# Editing an antibody Fv against a rhodanese-like protein

The target is a rhodanese-like protein from Crocosphaera watsonii.

Target sequence: MNQFQSPPVISVEELGIRLDQDPDGLQLIDVREPQEVEIAYIEGFEVLSLSKFEQWSREIAQNFDPHKETLVLCHHGMRSEQMCLWLLNNGFTNVKNITGGIAAYSAKVDRRIPQY

Starting Fv, numbered sequentially along each chain: VH: DVQLQESGPSLVKPSQTLSLTCSVTGDSITNNQWSWIRKFPGNRLEYMGFVSRFGTPYYNPSLKSRISITRDTSKNQYYLDLNSVTTEDTATYYCANRELRYWGQGTLVTVSA VL: DIVLTQSPATLSVTPGNSVSLSCRASQSLNQRLHWYQQKSHESPRLLIKYEDELVSGIPSRFSGSGSGTDFTLSINSVETEDFGMYFCQQDLRLLRTFGGGTKLEIK

Predicted complex (target, then binder):
């Protein structure tokens, strides 16, 4: 247990394109805390707050297909990176980190989403 | 064609639990987030909350101690429970999707002794 | 909570004339302001999303405009089918809120 790899990534610009085309083809996870989600959110993301990891992690295979494309969001891309690595180690085969998180998405793709 | 239909009692006594069902056709409830909204006499609308595709609820803070929104994916239904009702909870209750694009027809629930 | 204040409460108009309905927000909404129509005994119907985007299937006589806190729904040449209640709604925050409504009625 000595080496970490970065997960695959997706840019916020490509995320915007994918959400506009076919969001039902994606599993969309937001790992931010509830207070952050009340301030700013992207429609279609399932909120799986890291503070509640022990609760939802036991049921994740019941609610998500581990082989369907899964995109993970946080505020700036750091928490979601760690979650992507966990998912890859726990049976998920198609996971990408959203680079720059909702902050980058708000700034570059959809300015209707508040900054915070 | 997504269609939503509310069902449940039209009369509830004070202090009881108001329980409503929303039946969804034309889409699986696992593909969206689903909301409850109510309209009071005098035309004021209040967003009550939603349940996520994962079954995780969000509740209007003003209702948080009394409200529960749940679902049953095998029946393609989601539910509203509002505890300890008073006459101030008399309203027309609507189910709707996350974007508030598709609405049920609404059901009037009267809270009266 | 984000408070939306609609005015006037009631607006009387002769069919064929044009009207404007006002919605004012307690804070800037980043265009996340939507307009609904509700006729008697019907559910709300989305007309305009994101301040000024006309929803597919809604007649072009409906339009929206605004700034960060002041929003207007305009109906050019009101038709008899347009009478009813109109609500603005915001979704900037997860807690959606609605305006108090404007009743559009025949003069």
């Amino acid at each position: 247990m000595n080496q970490f790899q970065s997960p695959p990534v997706i840019s916020v610009e490509e995320l915007g394109i994918r959400l506009d085309q076919d969001p039902d083809g994606l599993q969309l996870i937001d790992v931010r805390e509830p207070q952050e989600v009340e301030i700013a959110y992207i429609e279609g993301f399932e909120v799986l707050s890291l503070s509640k990891f022990e609760q939802w992690s036991r049921e994740i295979a019941q609610n998500f297909d581990p082989h369907k494309e899964t995109l993970v969001l946080c505020h700036h891309g750091m928490r979601s990176e760690q979650m992507c690595l966990w998912l890859l180690n726990n049976g998920f085969t198609n996971v990408k980190n959203i680079t720059g998180g909702i902050a980058a998405y708000s700034a570059k793709v959809d300015r209707r989403i508040p900054q915070y | 064609d997504v269609q939503l239909q509310e069902s449940g009692p039209s009369l509830v006594k004070p202090s009881q639990t108001l329980s409503l069902t929303c039946s969804v056709t034309g889409d699986s409830i696992t593909n969206n987030q689903w909301s409850w909204i109510r309209k009071f006499p005098g035309n004021r609308l209040e967003y009550m909350g939603f349940v996520s595709r994962f079954g995780t609820p969000y509740y209007n803070p003003s209702l948080k101690s009394r409200i529960s929104i749940t679902r049953d994916t095998s029946k393609n239904q989601y539910y509203l429970d509002l505890n300890s009702v008073t006459t101030e909870d008399t309203a027309t209750y609507y189910c709707a999707n996350r974007e508030l694009r598709y609405w049920g027809q609404g059901t009037l629930v009267t809270v009266s002794a | 909570d984000i408070v939306l204040t609609q005015s006037p409460a009631t607006l009387s108009v002769t069919p064929g004339n044009s009207v404007s309905l006002s919605c004012r927000a307690s804070q800037s909404l980043n265009q996340r302001l939507h307009w609904y129509q509700q006729k008697s005994h019907e559910s709300p119907r989305l007309l305009i999303k994101y301040e000024d985007e006309l929803v597919s299937g809604i007649p072009s006589r409906f339009s929206g405009s605004g700034s960060g806190t002041d929003f207007t729904l305009s109906i050019n040449s009101v038709e008899t089918e347009d009478f009813g209640m109109y609500f603005c709604q915001q979704d900037l925050r997860l807690l959606r809120t609605f305006g108090g409504g404007t009743k559009l009625e025949i003069k």

All structures and outcomes here are a model's predictions, plausible but untested by experiment.

1. Light-chain D91F made the modelled interface deteriorate sharply, and the starting design remained the incumbent. Asp91, in CDR-L3, had hydrogen-bonded through its backbone to target Tyr41 while lying near target Glu43. Phenylalanine removed that like-charge pairing, yet the complex could no longer be placed reliably, perhaps because the ring did not fit.

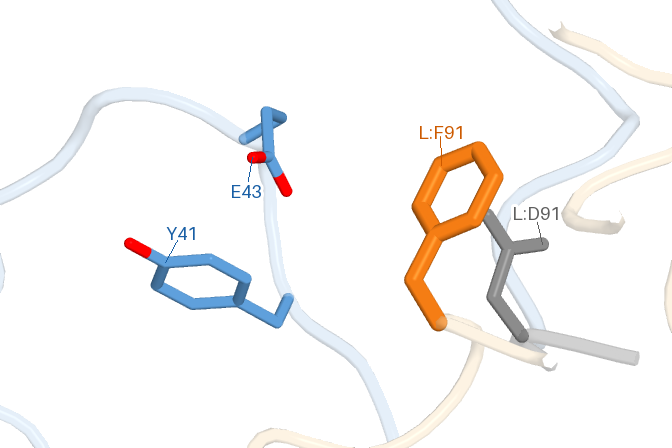
Light-chain D91F beside target Tyr41 and Glu43, with the old side chain gray, the new one orange and target residues blue. In every panel, a dashed line is a polar contact in that particular model; only those that persist from model to model count as bonds in the text.

2. Light-chain Q31L/D91G/L94R gave a far poorer predicted binder and was dropped. Gln31 had rested against target Arg112, and Leu94 against target Val37, Glu38 and Tyr41. With these and Asp91 all replaced, no dependable binding mode emerged, and the blame could not be divided.

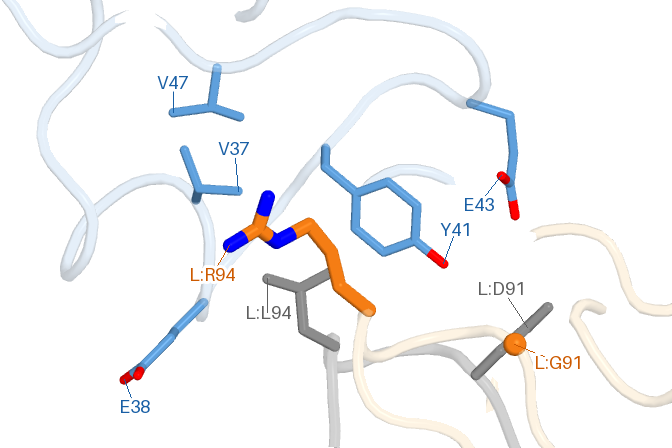
Light-chain L94R and D91G with target Val37, Glu38, Tyr41, Glu43 and Val47.

3. With heavy-chain Q33F, predicted affinity was higher, and this became the incumbent. The CDR-H1 glutamine had hydrogen-bonded to the backbone of target Phe45; the phenylalanine lay against target Gly44 instead. Glycine leaves its backbone exposed, which probably suited a flat ring. Heavy-chain Tyr58 also gained a hydrogen bond to target Glu38.

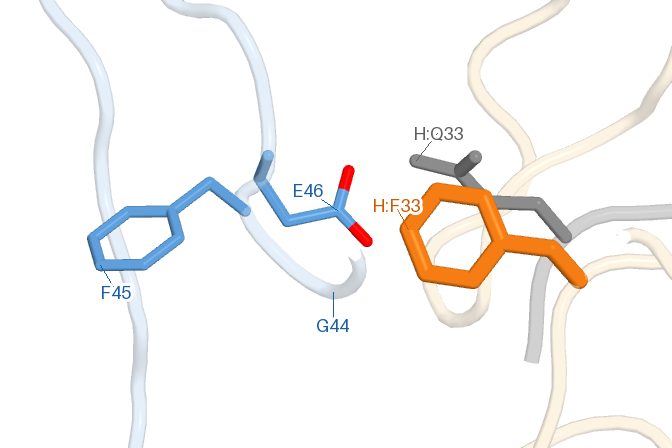
Heavy-chain Q33F with target Gly44, Phe45 and Glu46.

4. Heavy-chain F33R with light-chain N30M was predicted to be very harmful, and neither was kept. Arg33 formed a salt bridge with target Glu43 but gave up the Gly44 packing. Met30 kept asparagine's contact with target Arg112 and added Pro114. Losing the ring may have outweighed both gains, though the edits were not separated.

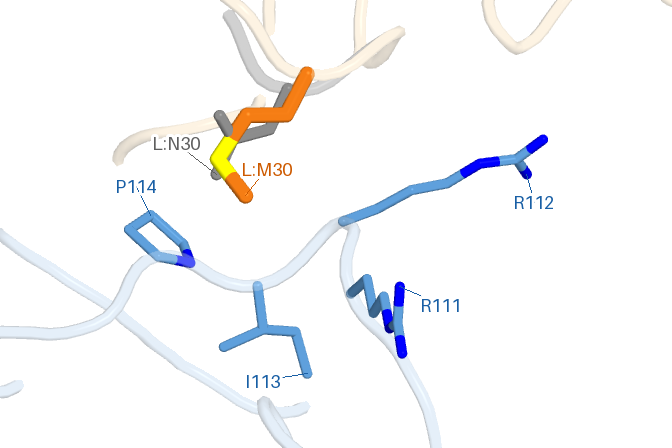
Light-chain N30M with target Arg111, Arg112, Ile113 and Pro114.

5. The modelled interface improved with heavy-chain F54M/E99K and light-chain L94I, and all three were carried forward. In CDR-H2, Met54 preserved the contacts with target Glu46 and Phe64 and reached Leu48 and Asn63, which the incumbent's phenylalanine had not. Lys99 only grazed target Glu43, though with a complementary charge. Ile94 held target Tyr41 but left Glu38, as did heavy-chain Tyr58. No single edit could be credited.

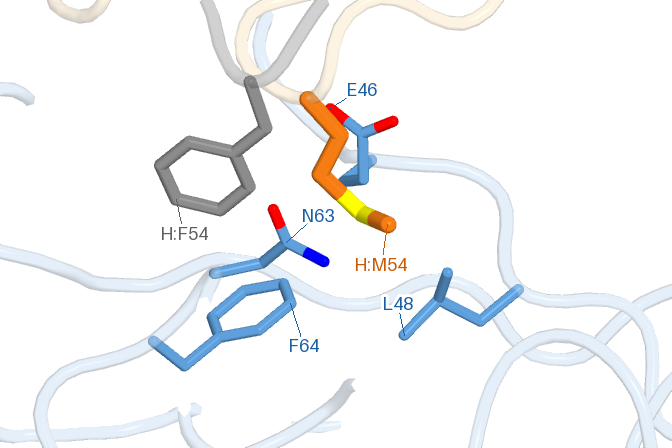
Heavy-chain F54M with target Glu46, Leu48, Asn63 and Phe64.

6. Heavy-chain N31S/R98D with light-chain R93K was expected to reduce affinity greatly and was discarded. Positions 31 and 93 were marginal contacts before and after. In CDR-H3, however, Arg98 had packed against target Glu43 and formed a salt bridge, whereas Asp98 put like charges together. That reversal was the likeliest cause.

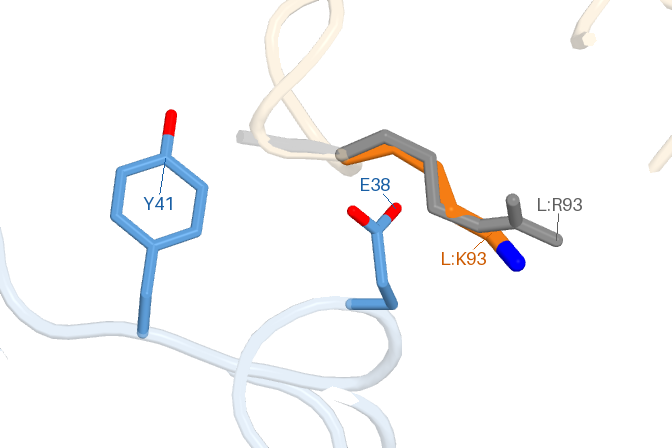
Light-chain R93K with target Glu38 and Tyr41.

7. Light-chain R93Y was a much poorer predicted binder, so the incumbent stood. Both side chains merely brushed target Glu38 and Tyr41, leaving the loss unexplained by direct contacts. Arginine's charge may have helped near this acidic stretch.

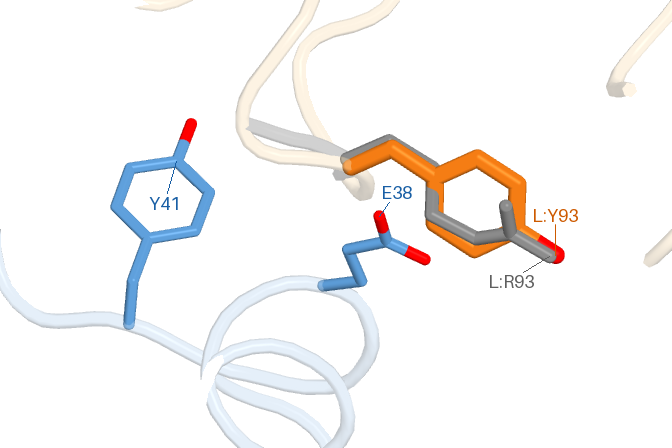
Light-chain R93Y with target Glu38 and Tyr41.

8. Predicted affinity was lower for heavy-chain F33Y with light-chain I94F, and the pair was dropped. Tyr33 stayed on target Gly44 and added hydrogen bonds to the backbone from Gly44 to Glu46 and to the Glu46 side chain. Phe94 spread from target Tyr41 onto Val37 and Glu38. The richer contacts did not explain the result; burying a hydroxyl or fitting a larger residue may have carried a cost.

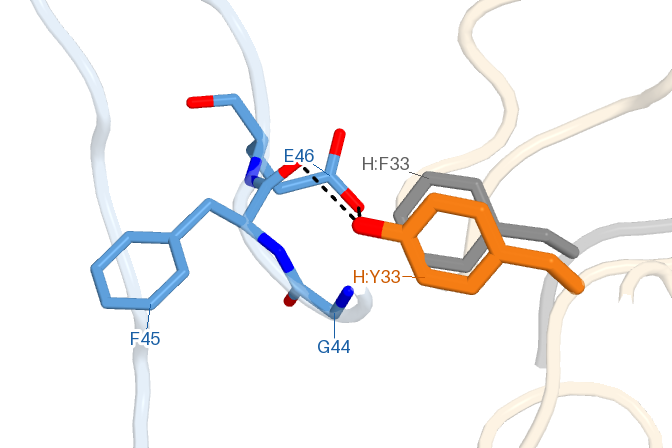
Heavy-chain F33Y with target Gly44, Phe45 and Glu46.

9. Heavy-chain Y58T was predicted to be harmless but no improvement, and was not adopted. Tyr58 by then only skimmed target Val47, and threonine made no lasting contact. Despite small rearrangements elsewhere, the ring appeared dispensable.

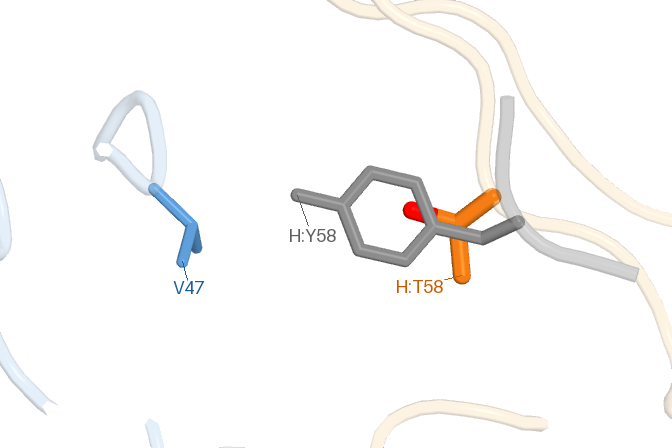
Heavy-chain Y58T with target Val47.

10. Light-chain R32M/I94D caused the modelled interface to deteriorate badly and was rejected. Arg32 had packed against target Arg112 and Ile94 against target Tyr41; the variant had no reliable pose. An aspartate plausibly suited neither that aromatic surface nor the nearby glutamates, although Met32 could also have contributed.

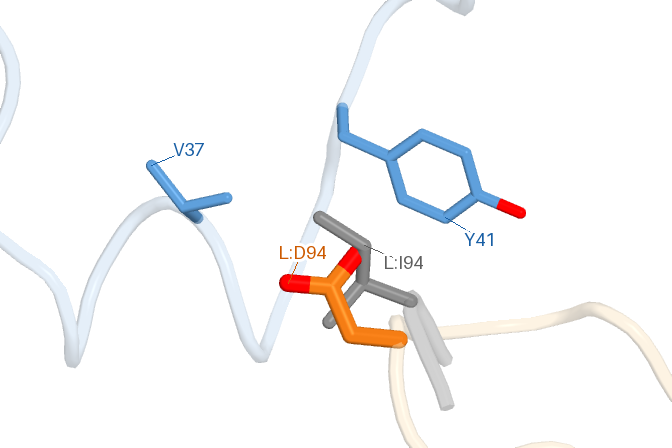
Light-chain I94D with target Val37 and Tyr41, the variant superposed on the incumbent's pose.

11. For heavy-chain M54K, predicted affinity was far lower, and methionine stayed. Lysine retained the backbone hydrogen bond to target Glu46 and the packing on Glu46 and Phe64, but lost Leu48 and Asn63. This largely nonpolar patch apparently preferred an uncharged side chain.

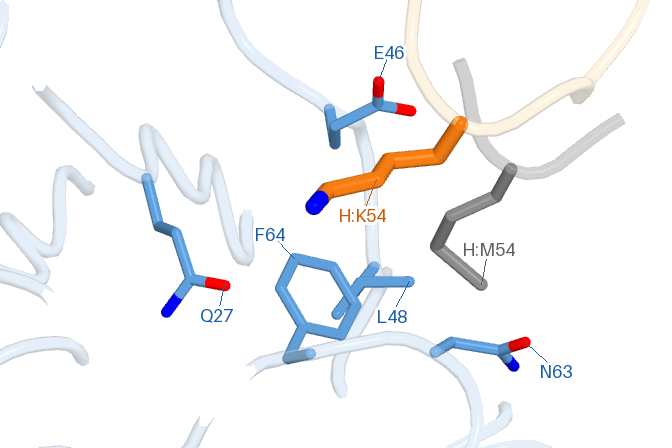
Heavy-chain M54K with target Gln27, Glu46, Leu48, Asn63 and Phe64.

12. Heavy-chain S52A/K99R with light-chain Y50A proved a far poorer predicted binder and was set aside. Ala52 touched target Glu46 but lacked serine's hydrogen bond, Ala50 lost tyrosine's packing on target Arg112, and Arg99 made only glancing contacts. Heavy-chain Phe33 also slid from target Gly44 to Glu46. Weakening both ends of the interface probably accounted for the loss.

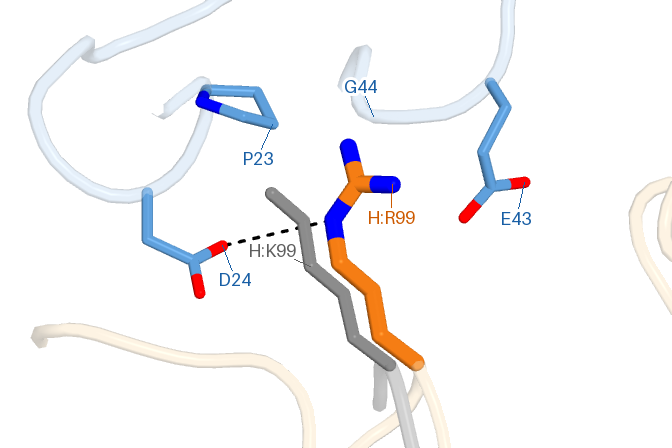
Heavy-chain K99R with target Pro23, Asp24, Glu43 and Gly44, the incumbent superposed on the variant's pose.

13. Heavy-chain M54F/K99L with light-chain Q31E was expected to reduce affinity and was not kept. Phe54 lost target Leu48 and Asn63, while Leu99 set a nonpolar side chain against target Glu43. Glu31 exchanged a hydrogen bond to target Arg112 for a salt bridge, evidently too little to rescue the combination.

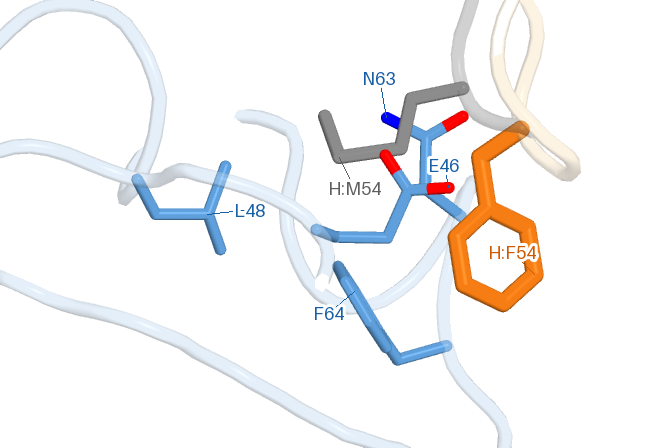
Heavy-chain M54F with target Glu46, Leu48, Asn63 and Phe64.

14. The reversion heavy-chain F33Q was predicted to be harmful, so phenylalanine remained. Glutamine hydrogen-bonded to target Glu43 but no longer covered Gly44. Together with step 3, this suggested that packing here was worth more than a polar contact.

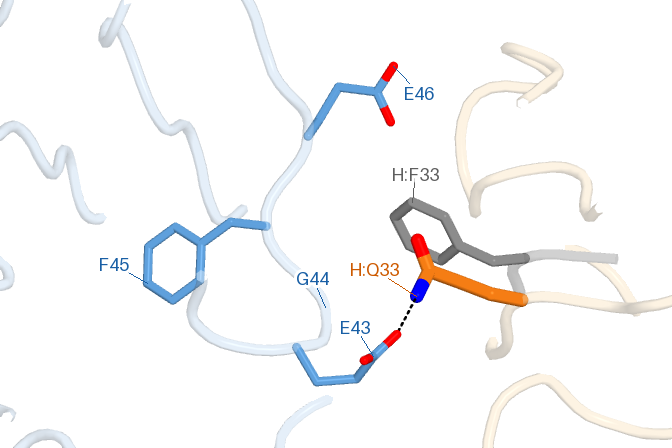
Heavy-chain F33Q with target Glu43, Gly44, Phe45 and Glu46.

15. With light-chain R32V, the modelled interface deteriorated and the incumbent held. Valine still touched target Arg112, but light-chain Tyr50 lost its packing on that residue and Glu53 lost its salt bridge to it. The long CDR-L1 arginine may have helped organize this cluster despite sharing Arg112's charge.

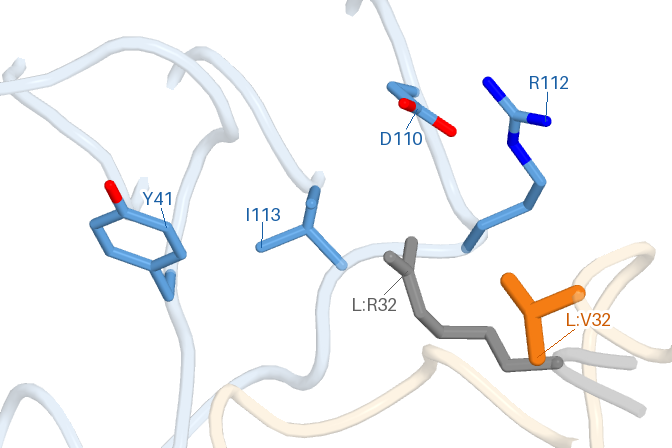
Light-chain R32V with target Tyr41, Asp110, Arg112 and Ile113.

16. Heavy-chain N31R/S52T was expected to enhance affinity and became the incumbent. Where asparagine had hardly reached target Asp24, Arg31 packed against it and formed a salt bridge. Thr52 kept serine's hydrogen bond to target Glu46 and added packing, presumably through its methyl group. Heavy-chain Arg53 also gained a hydrogen bond to the backbone of target Gly44. Either edit, or both, could have been responsible.

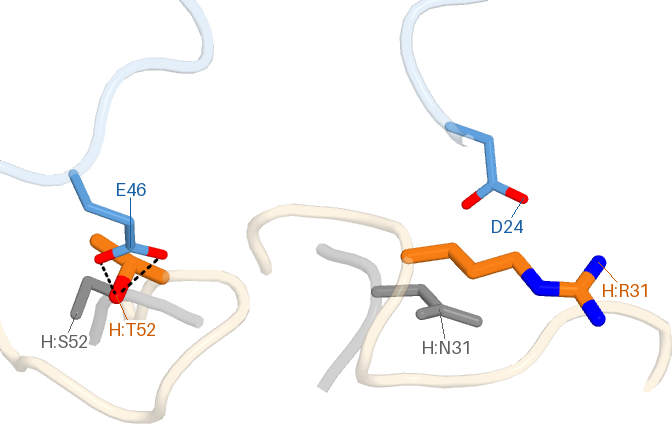
Heavy-chain S52T and N31R with target Asp24 and Glu46.

17. Predicted affinity was much lower with heavy-chain R31H/T52N and light-chain I94L, which were discarded. His31 lost the salt bridge to target Asp24. Asn52 maintained threonine's contacts with target Glu46, but neighboring Met54 lost its backbone hydrogen bond there. Leu94 added target Val37 and Glu38 to its Tyr41 contact. The lost polar interactions offered the simplest explanation.

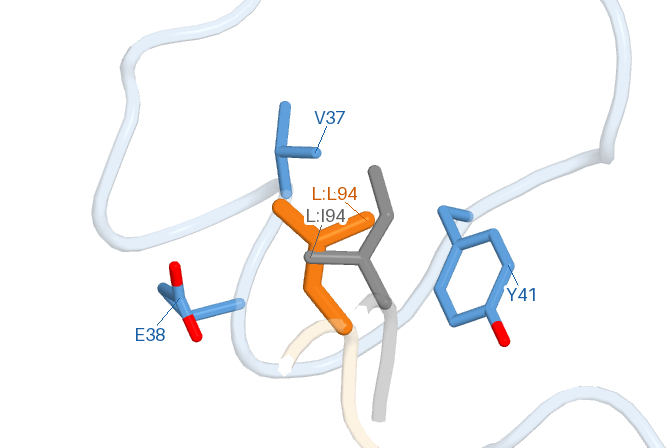
Light-chain I94L with target Val37, Glu38 and Tyr41.

18. Heavy-chain T52N/R98F with light-chain L92Q was predicted to be very harmful and was rejected. Asn52 again held target Glu46, and Gln92 touched target Pro114 as leucine had. Phe98 packed on target Tyr41 and Glu43, but the Glu43 salt bridges from both heavy-chain Arg98 and light-chain Arg96 disappeared. Leaving that carboxylate without these partners was probably costly.

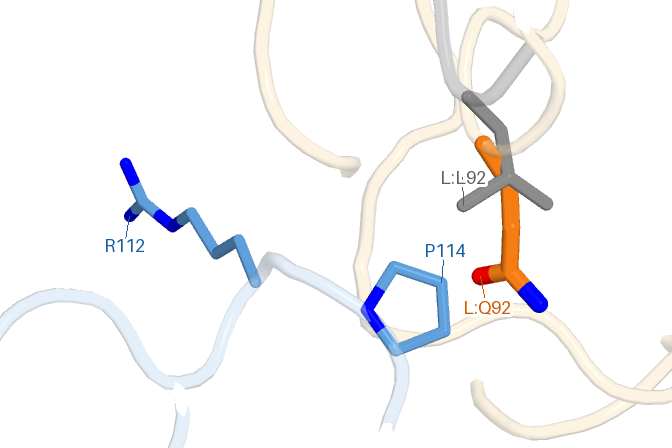
Light-chain L92Q with target Arg112 and Pro114.

The best design was the incumbent from step 16, carrying heavy-chain N31R/Q33F/S52T/F54M/E99K and light-chain L94I. It was a far better predicted binder than the start, with a confidently modelled interface.

Its sequence: VH: DVQLQESGPSLVKPSQTLSLTCSVTGDSITRNFWSWIRKFPGNRLEYMGFVTRMGTPYYNPSLKSRISITRDTSKNQYYLDLNSVTTEDTATYYCANRKLRYWGQGTLVTVSA VL: DIVLTQSPATLSVTPGNSVSLSCRASQSLNQRLHWYQQKSHESPRLLIKYEDELVSGIPSRFSGSGSGTDFTLSINSVETEDFGMYFCQQDLRILRTFGGGTKLEIK

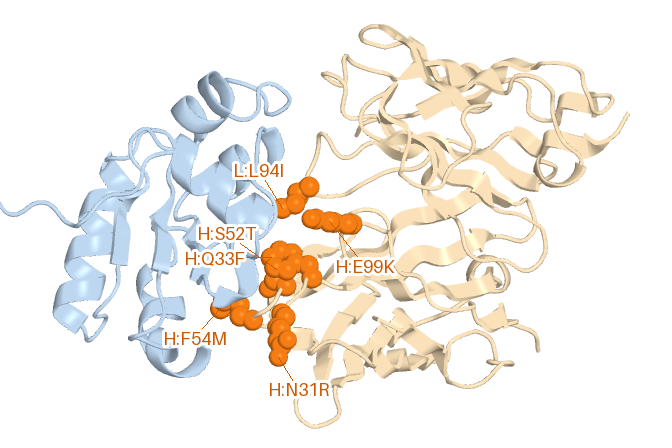
The final complex, with the target pale blue, the Fv pale orange and side chains that differ from the start as orange spheres.

The predictions favored positive charge facing the target's acidic residues: heavy-chain Arg98 and light-chain Arg96 at Glu43, and heavy-chain Arg31 at Asp24. They favored a phenylalanine at heavy-chain 33 over target Gly44, a small hydroxyl-bearing residue at heavy-chain 52 for target Glu46, and a flexible, nonpolar methionine at heavy-chain 54 across target Leu48, Asn63 and Phe64. On the light chain, the preferred design met target Tyr41 with aliphatic Ile94 and the backbone of Asp91, and target Pro114 with Leu92. It surrounded target Arg112 with Asn30, Gln31, Arg32, Tyr50 and Glu53. Several of these preferences rested on combined edits.

Single edits argued against glutamine at heavy-chain 33, lysine at heavy-chain 54, phenylalanine at light-chain 91, tyrosine at light-chain 93 and valine at light-chain 32. Combined edits also cautioned against replacing heavy-chain Arg98 or putting a charge at light-chain 94. Extra contacts alone were a poor guide to predicted affinity.